# Mutating a minibinder against ribosomal protein bS16

The target is small ribosomal subunit protein bS16 from a Chitinophagaceae bacterium.

Target sequence: MPVKIRLQRHGSKKRPFYFIVVADARSPRDGKFIQKLGTYNPLTVPATVQLDRQKALDWLHKGAQPTDTVRRILSFKGVLYLKHLLRGVKLGLFDEAAAMVKFQEWHGEHETQVRKRQEAEAKDRRGRRAGAPIVRRRNEES

Starting binder: DEEEEYEERYDILQEAFKYYKGNPEIRKYFNSYFGFDEEDEEEDEEEGFLVFAAFIVADDELMEFIKEKSPELYELLMKLR

Structure prediction before any mutation:
């Protein structure tokens, strides 16, 4: 049974907001789906992606086919990199613990660059638009 | 004002798509850079650009390439930064 991972459009005409869903390929894009993996808001700076990486990976292993847009999102969130690392484990190039160390190193560097960019862009927009809040990430507090 | 901000950004992206669609060299470079198969025509190209543009804006190397190939697209995308 062909299963797709695709974006399901929500929101309004000029404010799209997307669910990242697993659905039967024959289902209408905006209809029934099997599971919601996350959300995507393309209109924030940077775009906001919330994704359950493990669930996405599980479905990819089951043969679910991501659309090109979802593939771009999965790549950005490191899901495809993680899938690549786990293939290396399956091929015997390194064990799963080493693969997770490599992924965590990538993830830490990636999130640091994203945070720096997000803070810089928000600061610039505050200077151009009154009332736009700066979203600060807190790594060490709750 | 938040809804107004989202609508402005959407309008910018919609205009930017026209320059993106009209420049196959930029489209081909980005698909190769991200490792995507540009021959997949099953997906709405405009919707794909909307999603893809957010990743372009965050990438300084890609933005410099765009500046060289399409100053109009570059200026629109810089408004999103």
């Amino acid at each position: 049974m062909p299963v797709k991972i695709r974006l399901q459009r929500h929101g309004s005409k000029k404010r799209p907001f997307y669910f990242i869903v697993v659905a039967d390929a024959r289902s209408p894009r905006d209809g029934k789906f099997i599971q919601k993996l996350g959300t995507y808001n393309p209109l924030t700076v940077p775009a906001t992606v919330q994704l359950d990486r493990q669930k996405a990976l599980d479905w990819l292993h089951k043969g679910a086919q991501p659309t090109d847009t979802v593939r771009r999102i999965l790549s950005f969130k490191g899901v495809l990199y993680l899938k690549h690392l786990l293939r290396g484990v399956k091929l015997g190039l390194f064990d799963e613990a080493a693969a997770m160390v490599k992924f965590q190193e990538w993830h830490g560097e990636h999130e640091t660059q994203v945070r720096k960019r997000q803070e810089a862009e928000a600061k610039d927009r505050r200077g151009r638009r009154a009332g736009a809040p700066i979203v600060r990430r807190r790594n060490e507090e709750s | 004002d938040e809804e107004e901000e989202y609508e402005e950004r959407y309008d910018i992206l919609q205009e930017a798509f026209k320059y993106y669609k009209g420049n196959p060299e930029i489209r081909k470079y980005f698909n190769s850079y991200f490792g995507f198969d540009e021959e997949d025509e099953e997906e709405d190209e405009e919707e794909g650009f909307l999603v893809f543009a957010a990743f372009i804006v965050a990438d300084d190397e890609l933005m410099e390439f765009i500046k060289e190939k399409s100053p109009e697209l570059y200026e629109l995308l810089m408004k999103l930064r």

All structures and outcomes here come from computer prediction, and none has been measured in an experiment.

## 1. Binder Glu7 and Leu80

Mutating glutamate 7 to glutamine and leucine 80 to lysine leaves predicted binding about level. Originally, Glu7 rests against target Lys14 and Leu80 grazes target Val45. The mutant cannot be placed reliably, so its contacts are unknown and the tie deserves caution. The starting design remains the running best.

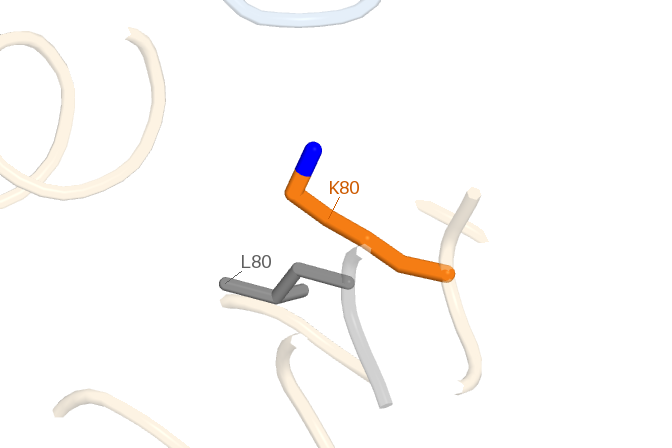
Leucine 80 to lysine, with no target residue near enough to draw; close-ups show old side chains in gray, new ones in orange and target residues in blue. In every panel, a dashed line is a polar contact in that particular model; a bond that most other predictions lack is treated as absent in the text.

## 2. Binder Tyr10

Changing tyrosine 10 to isoleucine is predicted to weaken binding. The tyrosine, in the first helix, lies against target Lys14 and Pro16. A shorter, branched side chain may fit there poorly, but the mutant's placement is too uncertain to tell. Tyr10 stays.

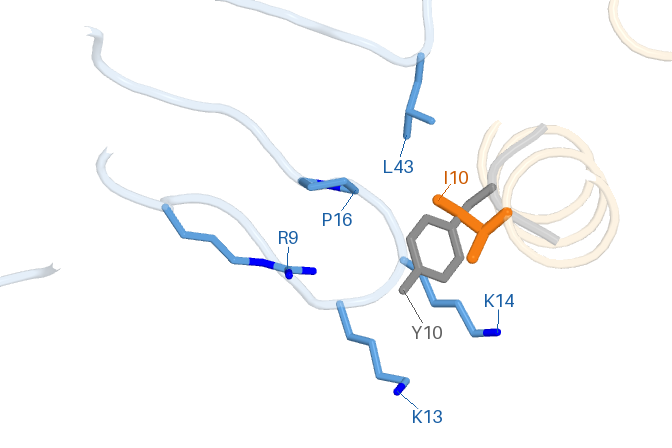
Tyrosine 10 to isoleucine, near target Lys14, Pro16 and Leu43.

## 3. Binder Arg9 and Val51

Arginine 9 to methionine with valine 51 to tryptophan ranks alongside the running best. Met9 still touches target Leu43 but loses arginine's hydrogen bond to that backbone and its contact with target Val45. Trp51, in the third helix, retains valine's contacts with target Tyr40, Thr69 and Ile73 and also reaches Ala47, Val49, Arg72 and Phe76. The binder repositions, and gains may offset losses. Neither mutation is kept.

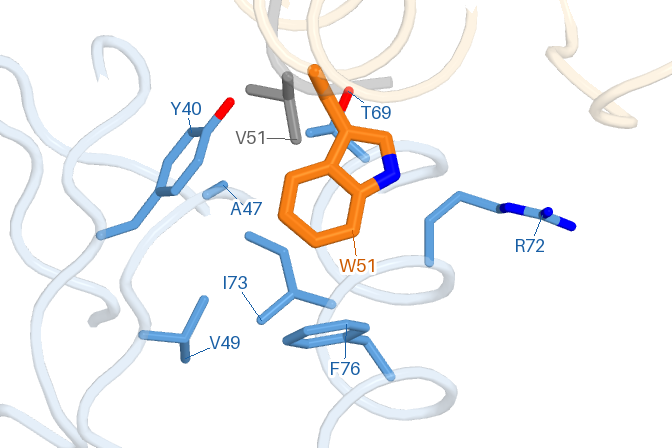
Valine 51 to tryptophan, among target Tyr40, Thr69, Ile73 and Phe76.

## 4. Binder Glu5

Glutamate 5 to aspartate is predicted to be tolerated, without benefit. The salt bridge to target Arg129 gives way to one with Arg125, plausibly an even trade. Glu5 is retained.

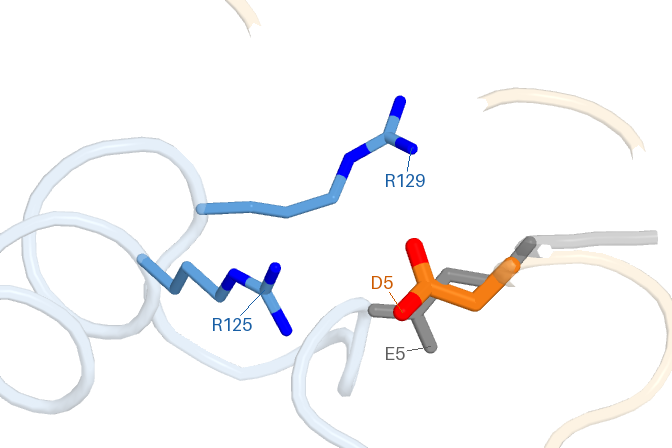
Glutamate 5 to aspartate, with target Arg125 and Arg129.

## 5. Binder Gly48

Predicted affinity hardly moves on mutating glycine 48 to aspartate. The glycine backbone, in the third helix, hydrogen-bonds to target Arg72, whereas aspartate only brushes target Thr69. Binder Phe34 replaces Phe36 against Arg72, Phe36 meets target Asp68, and binder Glu47 pairs with target Arg9. This rearrangement is not carried forward.

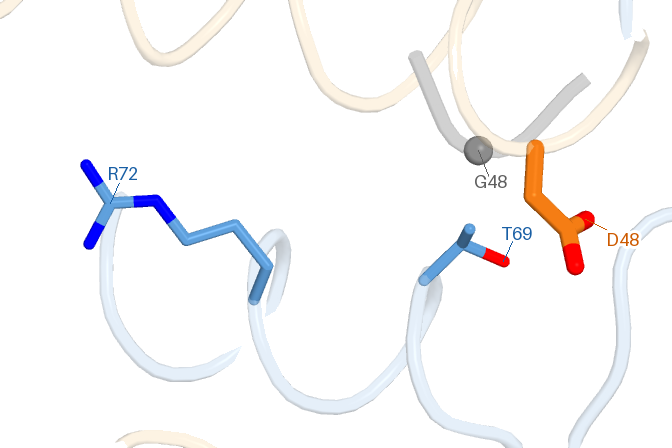
Glycine 48 to aspartate, beside target Thr69 and Arg72.

## 6. Binder Gly48

Glycine 48 to lysine is predicted to strengthen binding. Like aspartate, lysine gives up the bond to target Arg72, skims Thr69 and brings the same rearrangement of binder Phe34 and Phe36. Those shared changes cannot explain the difference. Charge might, since a positive side chain should suit nearby target Asp68 better than a negative one. This design becomes the running best.

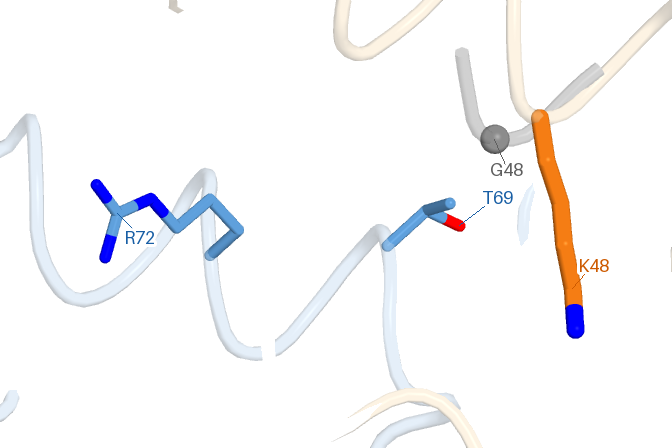
Glycine 48 to lysine, beside target Thr69 and Arg72.

## 7. Binder Tyr6

With tyrosine 6 mutated to glutamine, the design ranks higher. Glutamine preserves the ring's contacts with target Arg15 and Leu43, and its flexible amide adds a hydrogen bond to Arg15. Binder Glu3 and Glu7 also settle against that arginine, so a closer fit along the first helix may account for the gain. Gln6 joins the running best.

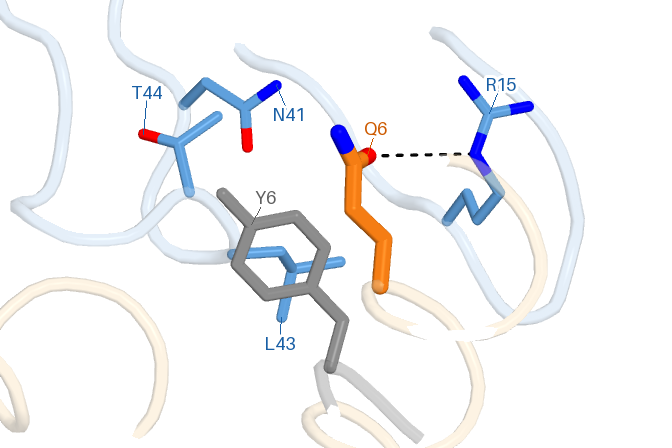
Tyrosine 6 to glutamine, near target Arg15 and Leu43.

## 8. Binder Tyr10

Tyrosine 10 to serine makes little difference to predicted binding. Serine loses the ring's packing against target Lys14 and Pro16, but still touches Leu43 and hydrogen-bonds to the Lys14 backbone. The binder moves, and its Glu46 forms a salt bridge with target Arg9, which may help compensate. The running best keeps tyrosine.

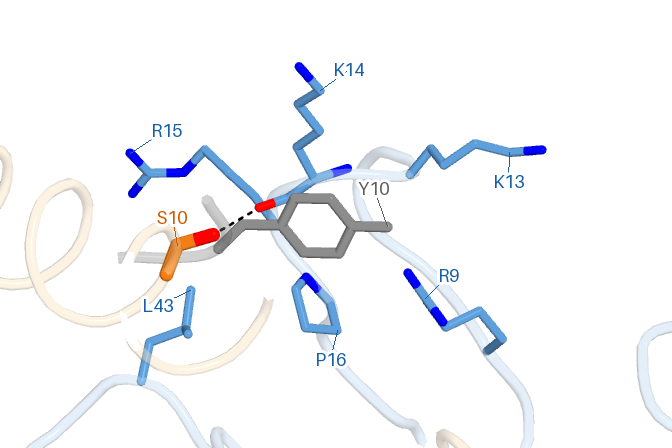
Tyrosine 10 to serine, near target Lys14, Pro16 and Leu43.

## 9. Binder Phe30

Predicted affinity rises sharply when phenylalanine 30 becomes valine. Neither side chain, in the second helix, makes lasting contact with the target. Elsewhere, binder Glu47 gains packing and a salt bridge with target Arg9 and a hydrogen bond to Tyr18, while binder Phe52 withdraws from target Thr69 and Arg72. The smaller residue may let the binder's helices settle differently, an indirect effect. Val30 is carried forward.

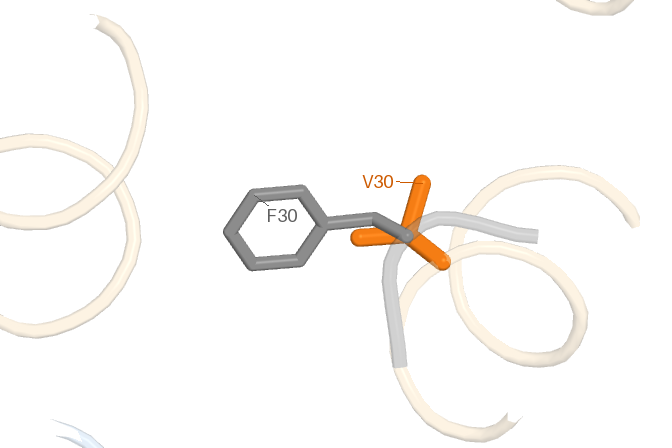
Phenylalanine 30 to valine, with no target residue near enough to draw.

## 10. Binder Phe34 and Arg81

Together, phenylalanine 34 to serine and arginine 81 to asparagine are predicted to diminish binding greatly. Serine scarcely reaches target Arg72, against which the ring lay, and the terminal residue has only glancing contacts before and after. The binder shifts, and its Glu7 loses a salt bridge to target Arg15. Losing the ring is a plausible cause, but the mutations are not separated. Both are dropped.

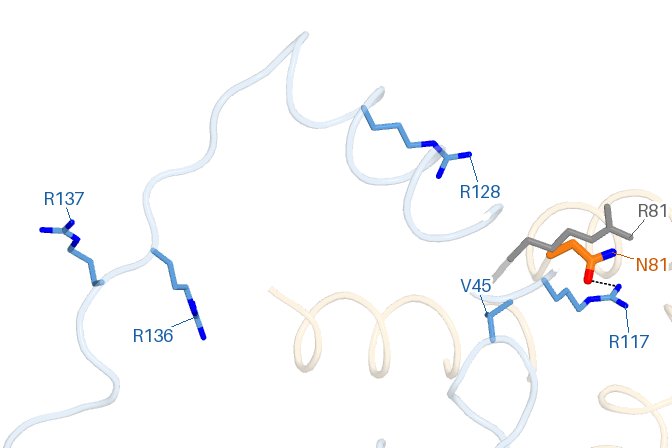
Arginine 81 to asparagine, near target Arg117, Arg128 and Arg136.

## 11. Binder Tyr10 and Asp59

The design combining tyrosine 10 to threonine and aspartate 59 to leucine ranks far lower. Threonine touches target Lys14 and bonds to its backbone but gives up Pro16 and Leu43. Loop position 59 stays clear of the target either way. Threonine, like isoleucine and unlike serine, branches close to the backbone, which may suit this helix poorly, though Leu59 could also be responsible. The running best stands.

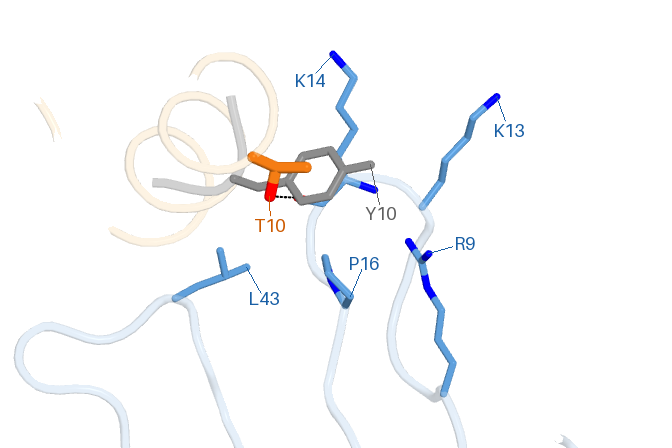
Tyrosine 10 to threonine, near target Lys14, Pro16 and Leu43.

## 12. Binder Asp44

Aspartate 44 to glutamate is predicted to be neutral. Neither acid engages the target consistently from this loop. Binder Ala58 gains a backbone hydrogen bond to target Arg117, while binder Glu47 loses its packing against target Arg9. The mutation is set aside.

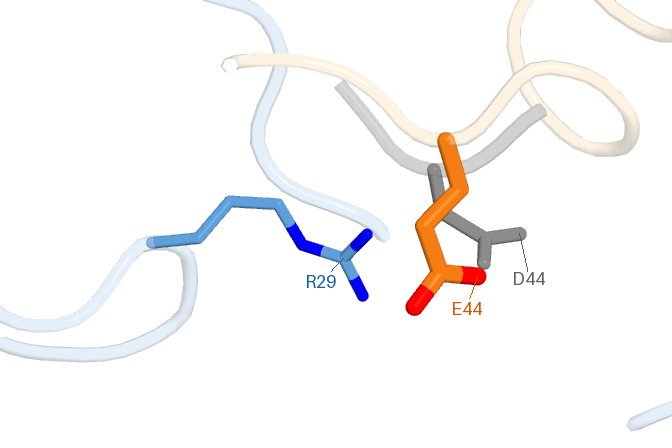
Aspartate 44 to glutamate, near target Arg29.

## 13. Binder Asp44

Replacing aspartate 44 with glycine leaves the ranking essentially unchanged. Glycine also has no persistent target contact, suggesting that the charge here contributes little. Asp44 remains.

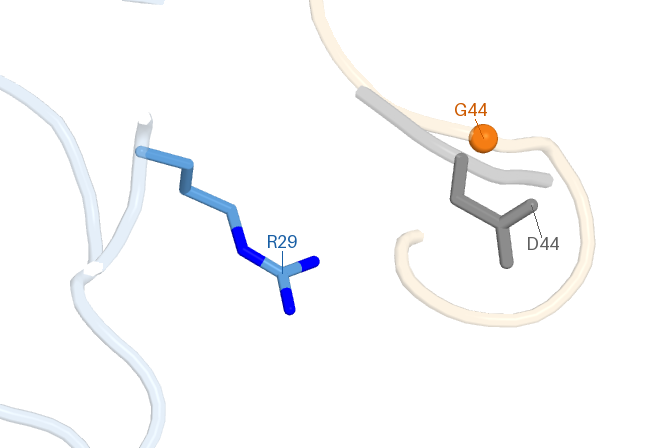
Aspartate 44 to glycine, near target Arg29.

## 14. Binder Asp44

Aspartate 44 to tyrosine is predicted to be tolerated, with no advantage. The ring reaches target Arg29, but binder Glu42 loses its salt bridge to target Lys4 and binder Glu43 releases target Thr67. These changes may cancel out, and the tyrosine is not adopted.

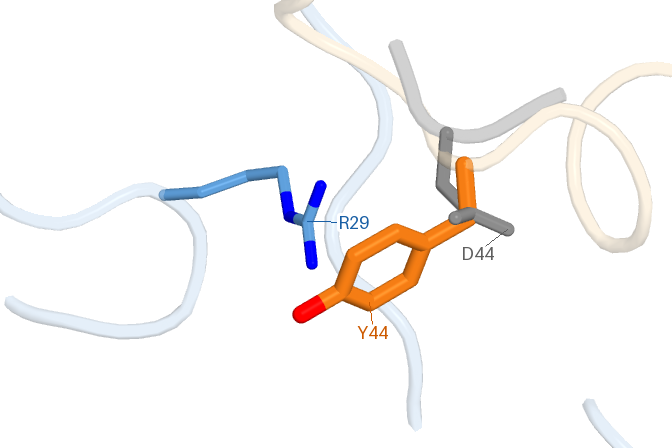
Aspartate 44 to tyrosine, with target Arg29.

## 15. Binder Ala58

Predicted binding holds steady with alanine 58 mutated to methionine. Alanine, in the third helix, is only just within reach of target Arg117. Methionine lies against both Arg117 and target Phe76 and forms a backbone hydrogen bond to the arginine. Binder Glu47 and Leu50 lose packing elsewhere, possibly offsetting this. Alanine stays.

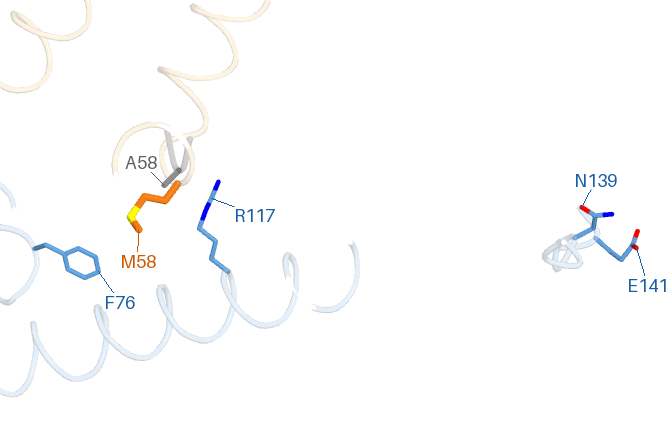
Alanine 58 to methionine, with target Phe76 and Arg117.

## 16. Binder Phe52 and Lys79

Phenylalanine 52 to serine plus lysine 79 to glutamate is predicted to boost binding. Position 52 only grazes target Thr69 with either side chain. In the last helix, a lysine that brushed target Arg128 gives way to a glutamate that forms a salt bridge with Arg137. Negative charge should suit this arginine-rich stretch, although neither mutation is tested alone. Both enter the running best.

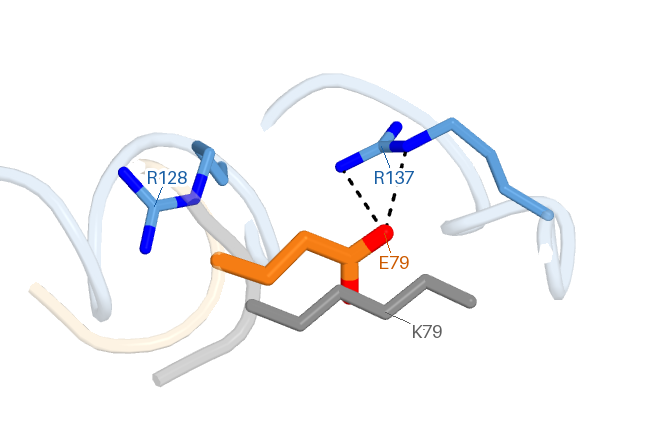
Lysine 79 to glutamate, with target Arg128 and Arg137.

## 17. Binder Phe36 and Glu43

Mutating phenylalanine 36 to leucine and glutamate 43 to aspartate is predicted to be severely damaging. Leucine maintains the loop's contacts with target Asp68 and Arg72. Glu43 hydrogen-bonds to target Thr67 and Thr69 and to the backbone of Asp68 and Thr69, and aspartate loses all of this. The shorter acid probably cannot reach, though a contribution from Leu36 is not excluded. Neither is kept.

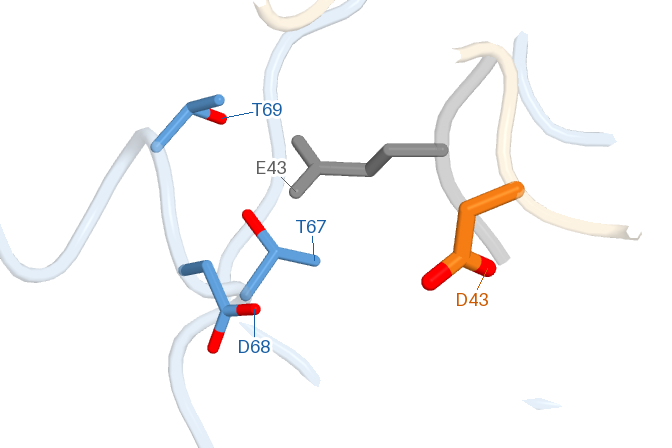
Glutamate 43 to aspartate, beside target Thr67, Asp68 and Thr69.

## 18. Binder Glu3 and Glu7

Glutamate 3 to isoleucine with glutamate 7 to methionine ranks level with the running best. Both positions still touch target Arg15, and Met7 also keeps Lys14. The Glu7 salt bridge to Arg15 disappears, while binder Gln6 regains a hydrogen bond to that arginine, perhaps compensating. The glutamates remain.

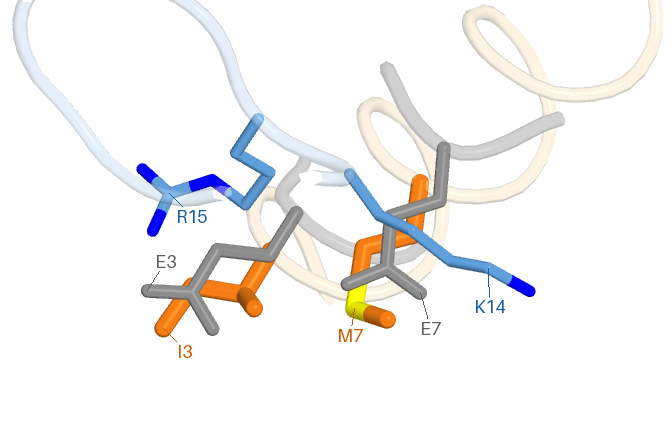
Glutamate 3 to isoleucine and glutamate 7 to methionine, with target Lys14 and Arg15.

## The best design

Design 16 is the best overall, ranking far above the start with a confidently predicted interface. It carries tyrosine 6 to glutamine, phenylalanine 30 to valine, glycine 48 to lysine, phenylalanine 52 to serine and lysine 79 to glutamate.

Final binder: DEEEEQEERYDILQEAFKYYKGNPEIRKYVNSYFGFDEEDEEEDEEEKFLVSAAFIVADDELMEFIKEKSPELYELLMELR

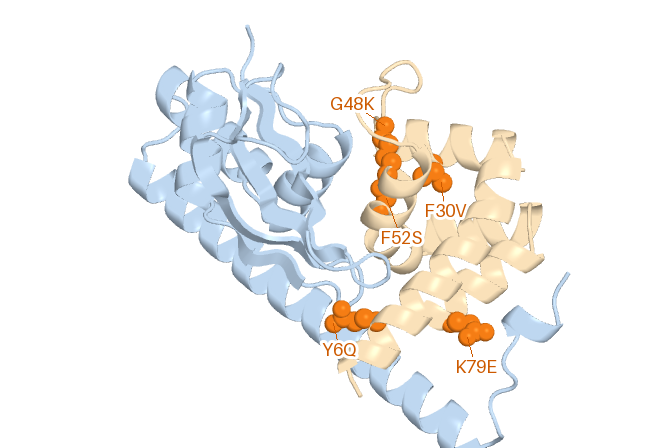
The final complex, with the target in pale blue, the binder in pale orange and side chains that differ from the start as orange spheres.

## What this target wants

The predictions favor a largely acidic binder against this basic target. Binder Glu7 and Asp11 pair with target Arg15 and Lys14, Glu47 with Arg9 and Arg29, and Glu79 with Arg137. Near target Asp68, however, they prefer lysine at binder position 48, which forms a salt bridge with it in the final model.

In the binder's first helix, they favor glutamine at 6 against target Arg15 and Leu43, and tyrosine at 10 over Lys14 and Pro16, with serine tolerated. At the center, binder Glu43 supplies a long hydrogen-bonding side chain for target Thr67 to Thr69. Binder Val51 and Phe55 provide nonpolar surface for target Tyr40, Ile73 and Phe76, and binder Phe34 covers target Arg72. Away from the interface, valine is strongly preferred to phenylalanine at binder position 30.

The predictions argue against isoleucine at binder position 10 and, less certainly because each came with another mutation, against Thr10, Ser34 and Asp43. Extra contact alone is not enough, as larger side chains at 44 and 58 touch more of the target without raising predicted affinity.